Q: What surface of the target does the binder cover?

A: The target is a DUF4406 domain-containing protein from Campylobacter. The binder, a 63-residue miniprotein, lays two helices across largely hydrophobic strands and the loops and helices beside them. All structures and outcomes here come from computation, not measurement.

Q: The target sequence is: MRIYIATPYEAILRNGYTTLRVKSEATLGISRARALFSSSCELFSPVLEWGSRHKDMPRVEVMKLCFKALDSCDLLFIPTLLHTTDSKGIYDEWVRAKANGKMILFESAKVASLFESKLVCDEL

The starting binder is: QKFLEDVLQIAKIVFKQILALFEEMFSSSGSGGSPKKRKKFIKMMRNMLKQFVKFIKRMLKKQ

Modelled complex:
């Protein structure tokens, strides 16, 4: 079983932090997923796997790679981290996973409820 | 064997999240919350259960 761990990237940088904070939050997200899921589950972090390798790529192209990896995973897990609730990247992953009927789990019920409220705003 | 353990762990997490959503929406209201909160909870629970059924079907196909 392969689990996609959605952690913030641009939202952290935009709020005055560095890539060191991005990596530490992604590491924390993996740690929380490791404590929650069985040890046989493969945990995938796009931030930790690709963050330094693709730092020069346009954001649109990075998101395309993330979507391909998300589609190949069995489950989307969204831990509650710094700027998780205002991350456009995580929101876009959540929308894609919902459209594909993928299992989505949050660390926090409050965050899940907040994401659901944002969906109401997509009625354009 | 590992497959069954993984799936049962996901089922446990889904159940716990449904309970956590119920507590979050109704515990501070005292009277069971507003009609809007009830509709939102039912929608989220239904969507989580639909996702879980699809997850089970996909995992069985991968065996």
């Amino acid at each position: 079983m392969r689990i996609y761990i959605a952690t913030p990237y641009e939202a952290i940088l935009r709020n005055g932090y560095t890539t060191l904070r991005v990596k530490s939050e992604a590491t924390l997200g993996i740690s929380r997923a490791r404590a929650l899921f069985s040890s046989s589950c493969e945990l995938f972090s796009p931030v930790l796997e690709w963050g330094s390798r693709h730092k020069d790529m346009p954001r649109v192209e990075v998101m395309k790679l993330c979507f391909k990896a998300l589609d190949s995973c069995d489950l989307l897990f969204i831990p509650t981290l710094l700027h998780t609730t205002d991350s456009k990247g995580i929101y876009d992953e959540w929308v894609r996973a919902k459209a594909n009927g993928k299992m989505i789990l949050f660390e926090s019920a409050k965050v899940a409820s907040l994401f659901e409220s944002k969906l109401v705003c997509d009625e354009l | 064997q590992k497959f069954l353990e993984d799936v049962l762990q996901i089922a446990k997490i889904v159940f716990k999240q449904i309970l956590a959503l119920f507590e979050e929406m109704f515990s501070s209201s005292g009277s069971g919350g507003s009609p809007k909160k009830r509709k939102k909870f039912i929608k989220m629970m239904r969507n989580m259960l639909k996702q879980f059924v699809k997850f089970i079907k996909r995992m069985l196909k991968k065996q």

The first candidate swaps the binder's Ile13 to Tyr, Leu21 to His and Phe55 to Tyr. What happens?

A: Ile13 rests on the target's Leu36, Phe37 and Leu105, Leu21 on its Ala109, and Phe55 on its Met1 and Met103. The candidate ranks far lower than the start, with no reliable placement. Each swap brings polarity to a hydrophobic contact, a possible cause, though none can be singled out.

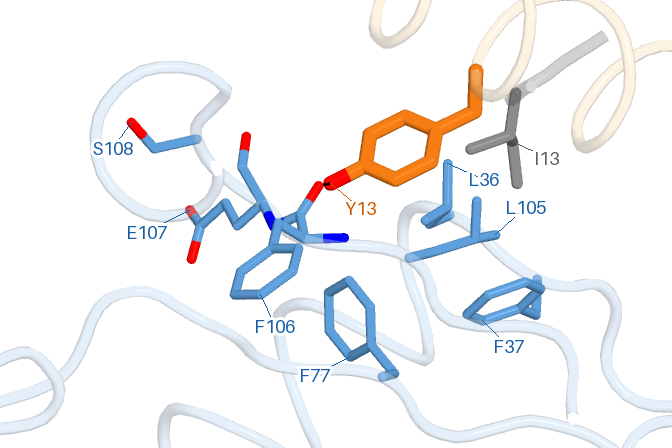
Ile13 to Tyr near the target's Leu36, Phe37 and Leu105, with the old side chain gray, the new one orange and target residues blue. Only one of the repeated predictions is pictured each time, with dashes for its possible hydrogen bonds; the text goes by what most predictions agree on, which may be fewer bonds.

Q: What about Ile10 to Thr?

A: Ile10, in the first helix, sits against the target's Met1, Phe37, Leu75 and Leu105. The swap is predicted to bind better, giving the best design so far. Thr10 only grazes the target, but the binder's Lys2 now reaches target Ser40, Asp6 hydrogen-bonds to the Met1 backbone, and Gln9 meets Phe37. A smaller side chain may let the helix settle more comfortably.

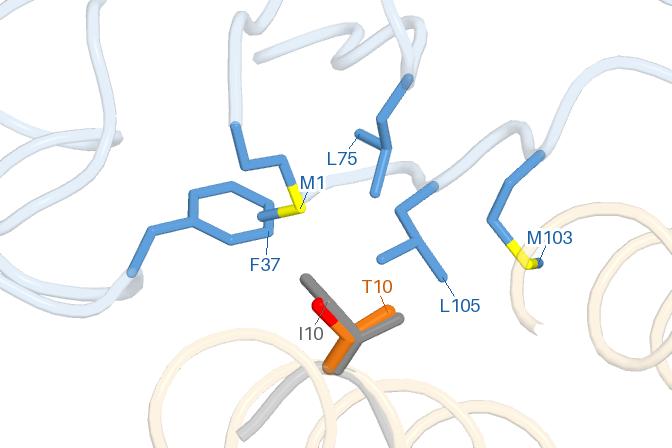
Ile10 to Thr beside the target's Met1, Phe37, Leu75 and Leu105.

Q: Keeping Thr10, what does Asp6 to Val do?

A: Asp6 lies against the target's Met1 and hydrogen-bonds to its backbone, Ser38 and Ser40. The candidate is expected to be a much weaker binder and has no dependable pose. Valine's side chain cannot form hydrogen bonds, which probably costs the helix an anchor.

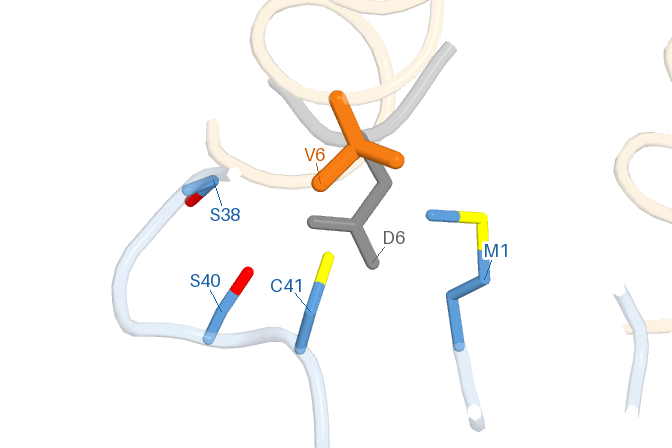
Asp6 to Val near the target's Met1, Ser38 and Ser40.

Q: And Ile13 to Met, Met44 to Tyr and Phe55 to Ile?

A: Ile13 and Phe55 cover the hydrophobic patches already described, while Met44 touches the target's Ala112, Ser113 and Glu116. This combination is far inferior by the score. Its placement is uncertain, so contacts cannot say which change of shape is responsible.

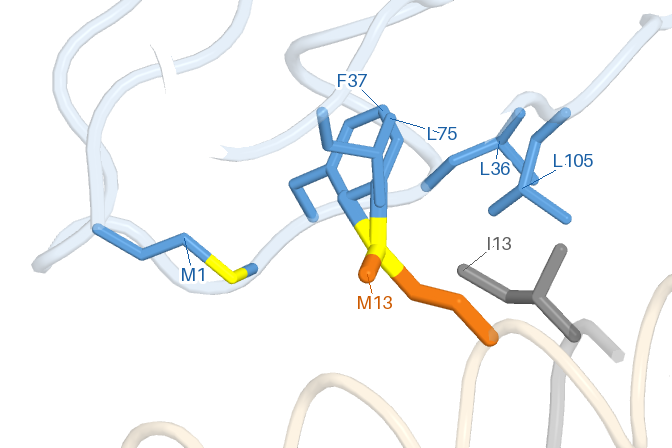
Ile13 to Met near the target's Leu36, Phe37 and Leu105.

Q: How does Lys62 to Ile fare?

A: Lys62, at the end of the second helix, forms a salt bridge with the target's Asp74. The swap is computed to be strongly unfavorable. Ile62 finds no lasting partner, and the distant bridge from binder Lys43 to target Glu116 also disappears. The terminal charge pair may help hold the helix in register.

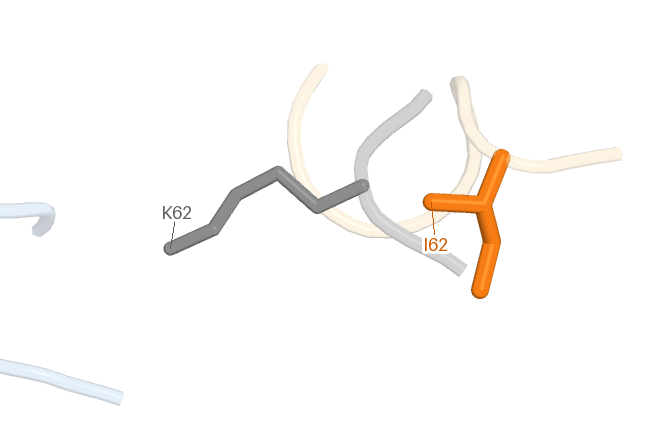
Lys62 to Ile, with the old binder laid onto the new pose and no target residue close enough to draw.

Q: What of Asp6 to Glu, Lys40 to Met and Gln51 to Arg?

A: Asp6 has the hydrogen bonds just mentioned. Lys40 bonds to the target's Ser113 and Ser117 and touches Glu116. Gln51 lies along target Lys102 and Met103, bonding to the Ile104 backbone. Together the swaps rank higher, and all are carried into the best design so far.

Glu6 keeps the bonds to target Met1 and Ser40, drops the one to Ser38 and reaches Cys41. Met40 leans on the same helix residues without hydrogen bonds, and Arg51 stretches along the target from Gly101 to Ile104. Broader packing may outweigh the lost polar contacts, including the binder's Lys43 bridge, but no single swap can take the credit.

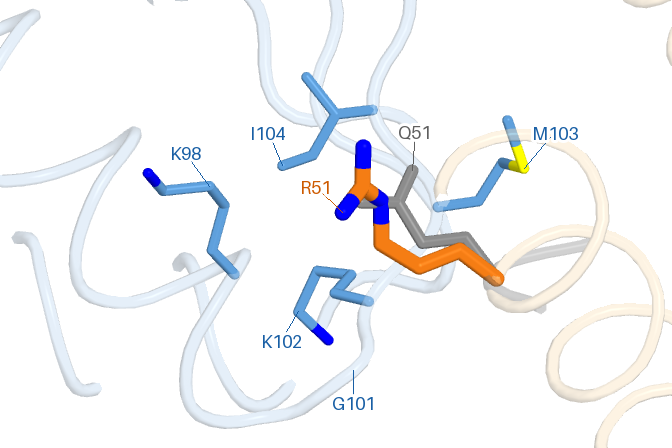
Gln51 to Arg along the target's Gly101, Lys102, Met103 and Ile104.

Q: From that design, what does Gln17 to Glu give?

A: Gln17 touches the target's Leu105 and hydrogen-bonds to the Phe106 backbone. The candidate is predicted to bind far worse, without a trustworthy pose. Glutamate has nearly the same shape, but it cannot donate a hydrogen bond and carries a charge, either of which could matter at a strand edge.

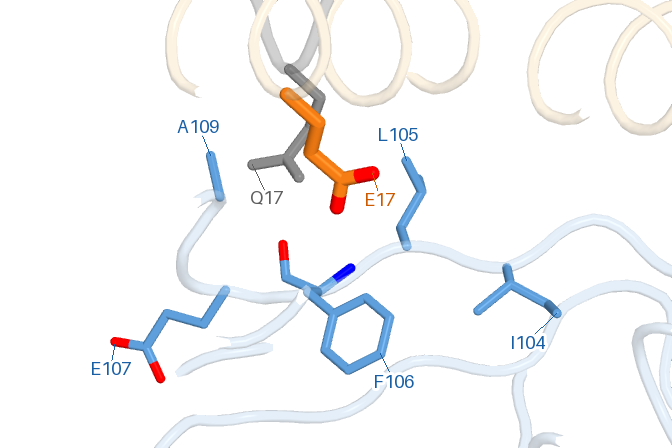
Gln17 to Glu, laid onto the earlier design's pose, near the target's Leu105, Phe106 and Glu107.

Q: And Phe55 to Leu?

A: Phe55 spans the target's Met1 and Met103. The candidate ranks about level, so Phe55 stays. Leu55 keeps Met103 and trades Met1 for Asp74, and the binder's Arg58 gains a salt bridge to Asp74, while some packing elsewhere fades. Gains and losses seem to cancel, suggesting that the ring is dispensable.

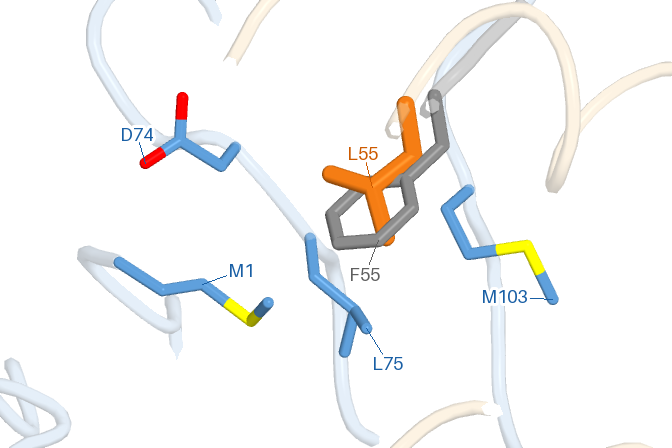
Phe55 to Leu near the target's Met1, Asp74 and Met103.

Q: What happens with Glu5 to Leu, Gln17 to Arg and Met59 to Phe?

A: Glu5 just brushes the target's Ser38, Gln17 holds the Phe106 backbone, and Met59 lies on Met1 and Asp74. The set is computed to be very unfavorable, and its placement is unreliable. Losing Gln17 is a plausible cause, given the glutamate result, but the other swaps may contribute.

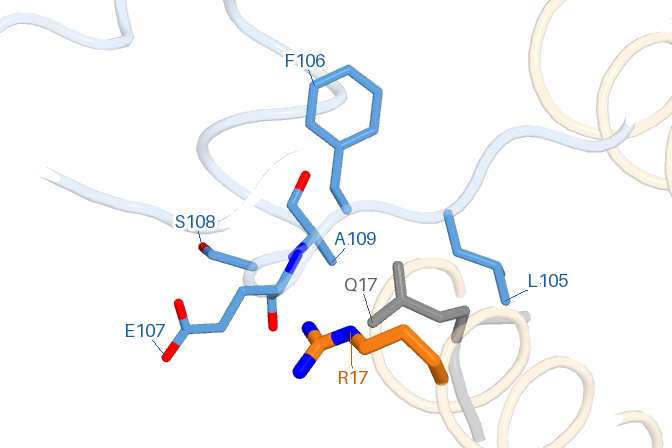
Gln17 to Arg, laid onto the earlier design's pose, near the target's Leu105, Phe106 and Glu107.

Q: How about Ile13 to Leu, Leu21 to Asp and Lys54 to Arg?

A: Ile13 contacts the target's Leu36, Phe37 and Leu105, Leu21 its Ala109, and Lys54 its Gly101. A weaker binder is expected. Leu13 and Arg54 keep the same partners, but Asp21 hardly reaches Ala109, and the binder's Gln17 loses its backbone bond. A charge in place of a hydrophobic contact may loosen this end of the helix, though the swaps are not separated.

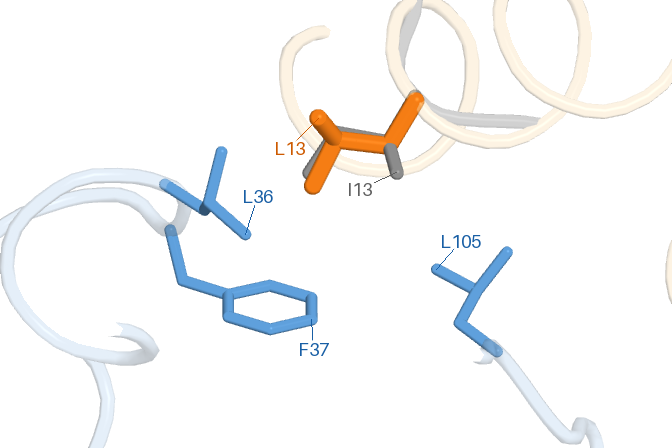
Ile13 to Leu against the target's Leu36, Phe37 and Leu105.

Q: And Gln9 to His, Lys57 to Arg and Arg58 to Lys?

A: Gln9 bonds to the target's Leu36 backbone and touches Phe37 and Ser38. Lys57 has no regular partner, and Arg58 bonds to the backbone of target Asn100 and Gly101. This candidate is inferior by the score. His9 retains only Ser38, and neither Arg57 nor Lys58 holds the target. The binder's Lys54 picks up Asn100, but that apparently cannot replace the lost backbone bonds.

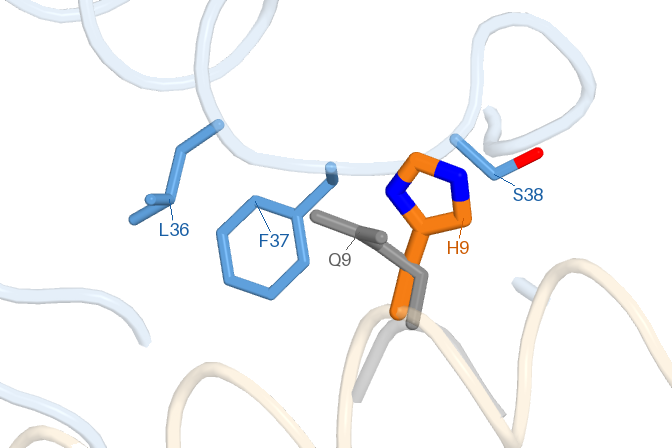
Gln9 to His beside the target's Leu36, Phe37 and Ser38.

Q: What does Thr10 to Ser do?

A: Thr10 lightly touches the target's Met1, Phe37, Leu75 and Leu105. The swap ranks much lower. Ser10 no longer reaches Leu105, nor do the binder's Val14 and Gln17, and Arg51 comes near the like-charged target Lys98. Threonine's methyl group may help seat the helix.

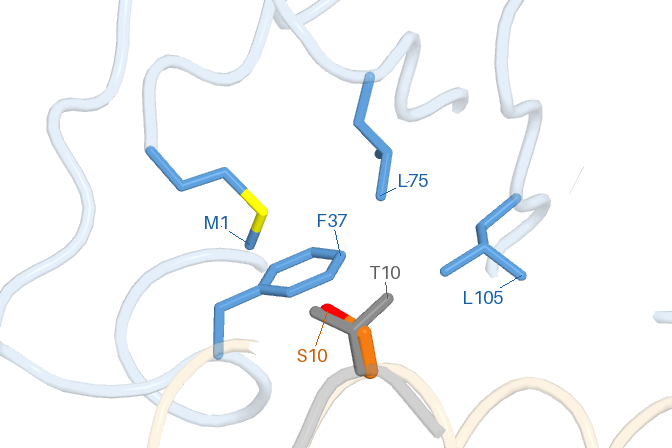
Thr10 to Ser near the target's Met1, Phe37, Leu75 and Leu105.

Q: And Thr10 to Ala?

A: This alters the same light contacts, and it is predicted to bind much worse. Ala10 meets target Met103 instead, while the binder's Gln9 loses Ser38 and Val14 loses Leu105. The site seems sensitive to size, with isoleucine a little large and serine and alanine too small.

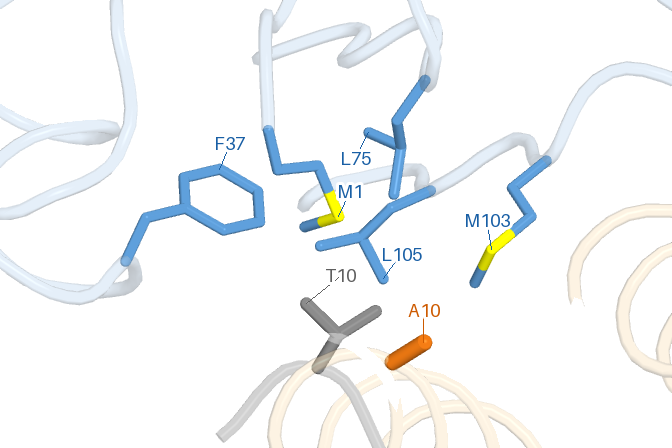
Thr10 to Ala near the target's Phe37, Met103 and Leu105.

Q: What about Ala20 to Leu, Arg58 to Met and Lys62 to Ile?

A: Ala20 skims the target's Ala109, Arg58 bonds to its Asn100 and Gly101, and Lys62 pairs with its Asp74. The candidate is expected to be a far weaker binder. Leu20 adds little, Met58 has no stable contact, and Ile62 only grazes Asp74. Losing these polar anchors is the likely reason, consistent with the earlier Lys62 swap.

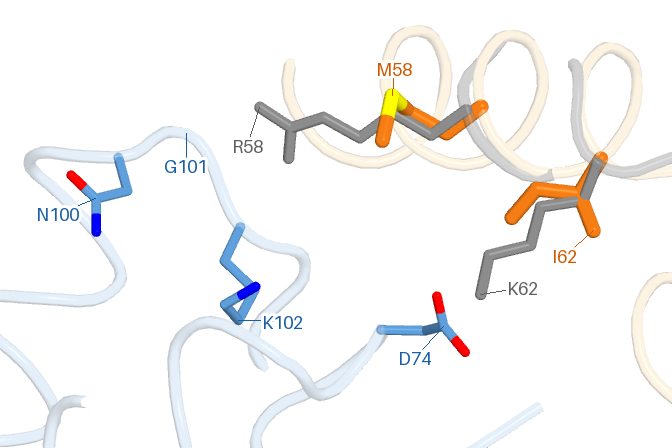
Arg58 to Met and Lys62 to Ile near the target's Asp74, Asn100 and Gly101.

Q: How do Thr10 to Tyr, Val14 to Ile and Phe55 to Tyr fare?

A: Thr10 faces the hydrophobic patch, Val14 rests on the target's Met103 and Leu105, and Phe55 on its Met1 and Met103. The combination ranks far lower, with no credible pose. Every swap adds bulk, so crowding is a reasonable guess.

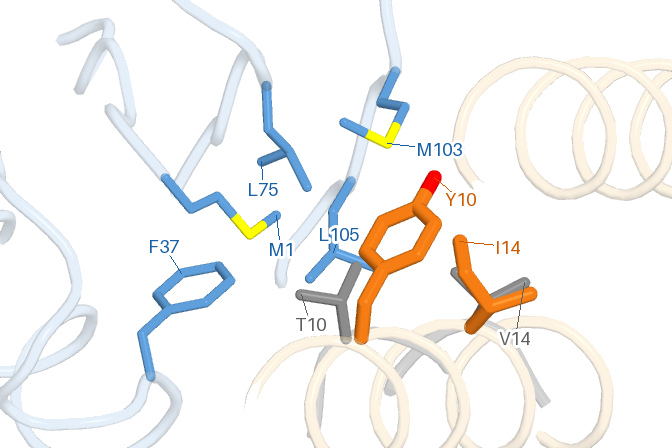
Thr10 to Tyr and Val14 to Ile near the target's Phe37, Met103 and Leu105.

Q: And Thr10 to Ser, Met40 to Val and Phe55 to Tyr?

A: Thr10 and Phe55 sit as before, and Met40 lies along the target's Ser113, Glu116 and Ser117. These swaps are computed to be highly unfavorable and leave the pose uncertain. Ser10 alone was already costly, so little can be inferred about the others.

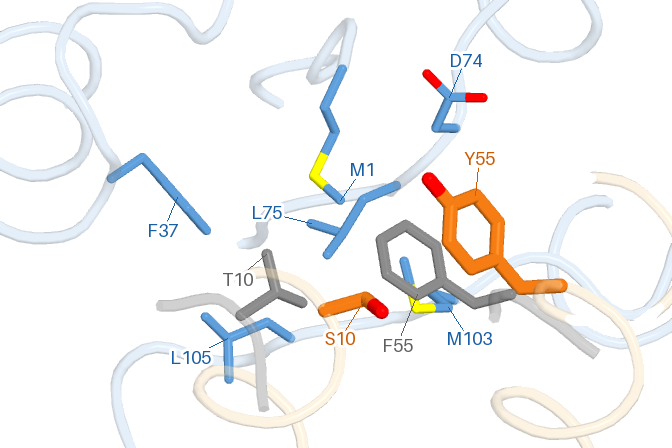
Phe55 to Tyr and Thr10 to Ser near the target's Met1, Leu75 and Met103.

Q: Which design is best overall?

A: The one combining Ile10 to Thr, Asp6 to Glu, Lys40 to Met and Gln51 to Arg. It ranks higher than the start, and its interface is predicted with confidence.

Its sequence is: QKFLEEVLQTAKIVFKQILALFEEMFSSSGSGGSPKKRKMFIKMMRNMLKRFVKFIKRMLKKQ

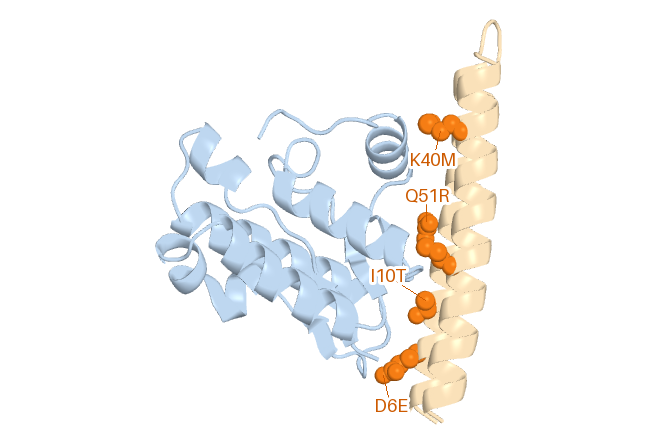
The final complex, with the target pale blue, the binder pale orange and the side chains that differ from the start as orange spheres.

Q: What does this target want from a binder?

A: The predictions favor a closely fitted hydrophobic center with polar anchors around it. The binder's Ile13, Val14 and Phe55 cover the target's Leu36, Phe37, Leu105, Met103 and Met1, with leucine doing about as well at 55 and threonine preferred at 10. Binder Met40 and Met44 lie on the helix around target Ser113, and Arg51 runs along the stretch around Met103.

Among the anchors, single swaps support an acidic hydrogen-bonding residue at binder position 6, glutamine at 17 and lysine at 62. Gln9 and Arg58 also appear useful, on evidence from combined swaps only. The predictions argue against making these anchors hydrophobic, charging position 17 or shrinking position 10, and, less firmly, against putting tyrosine in the hydrophobic center.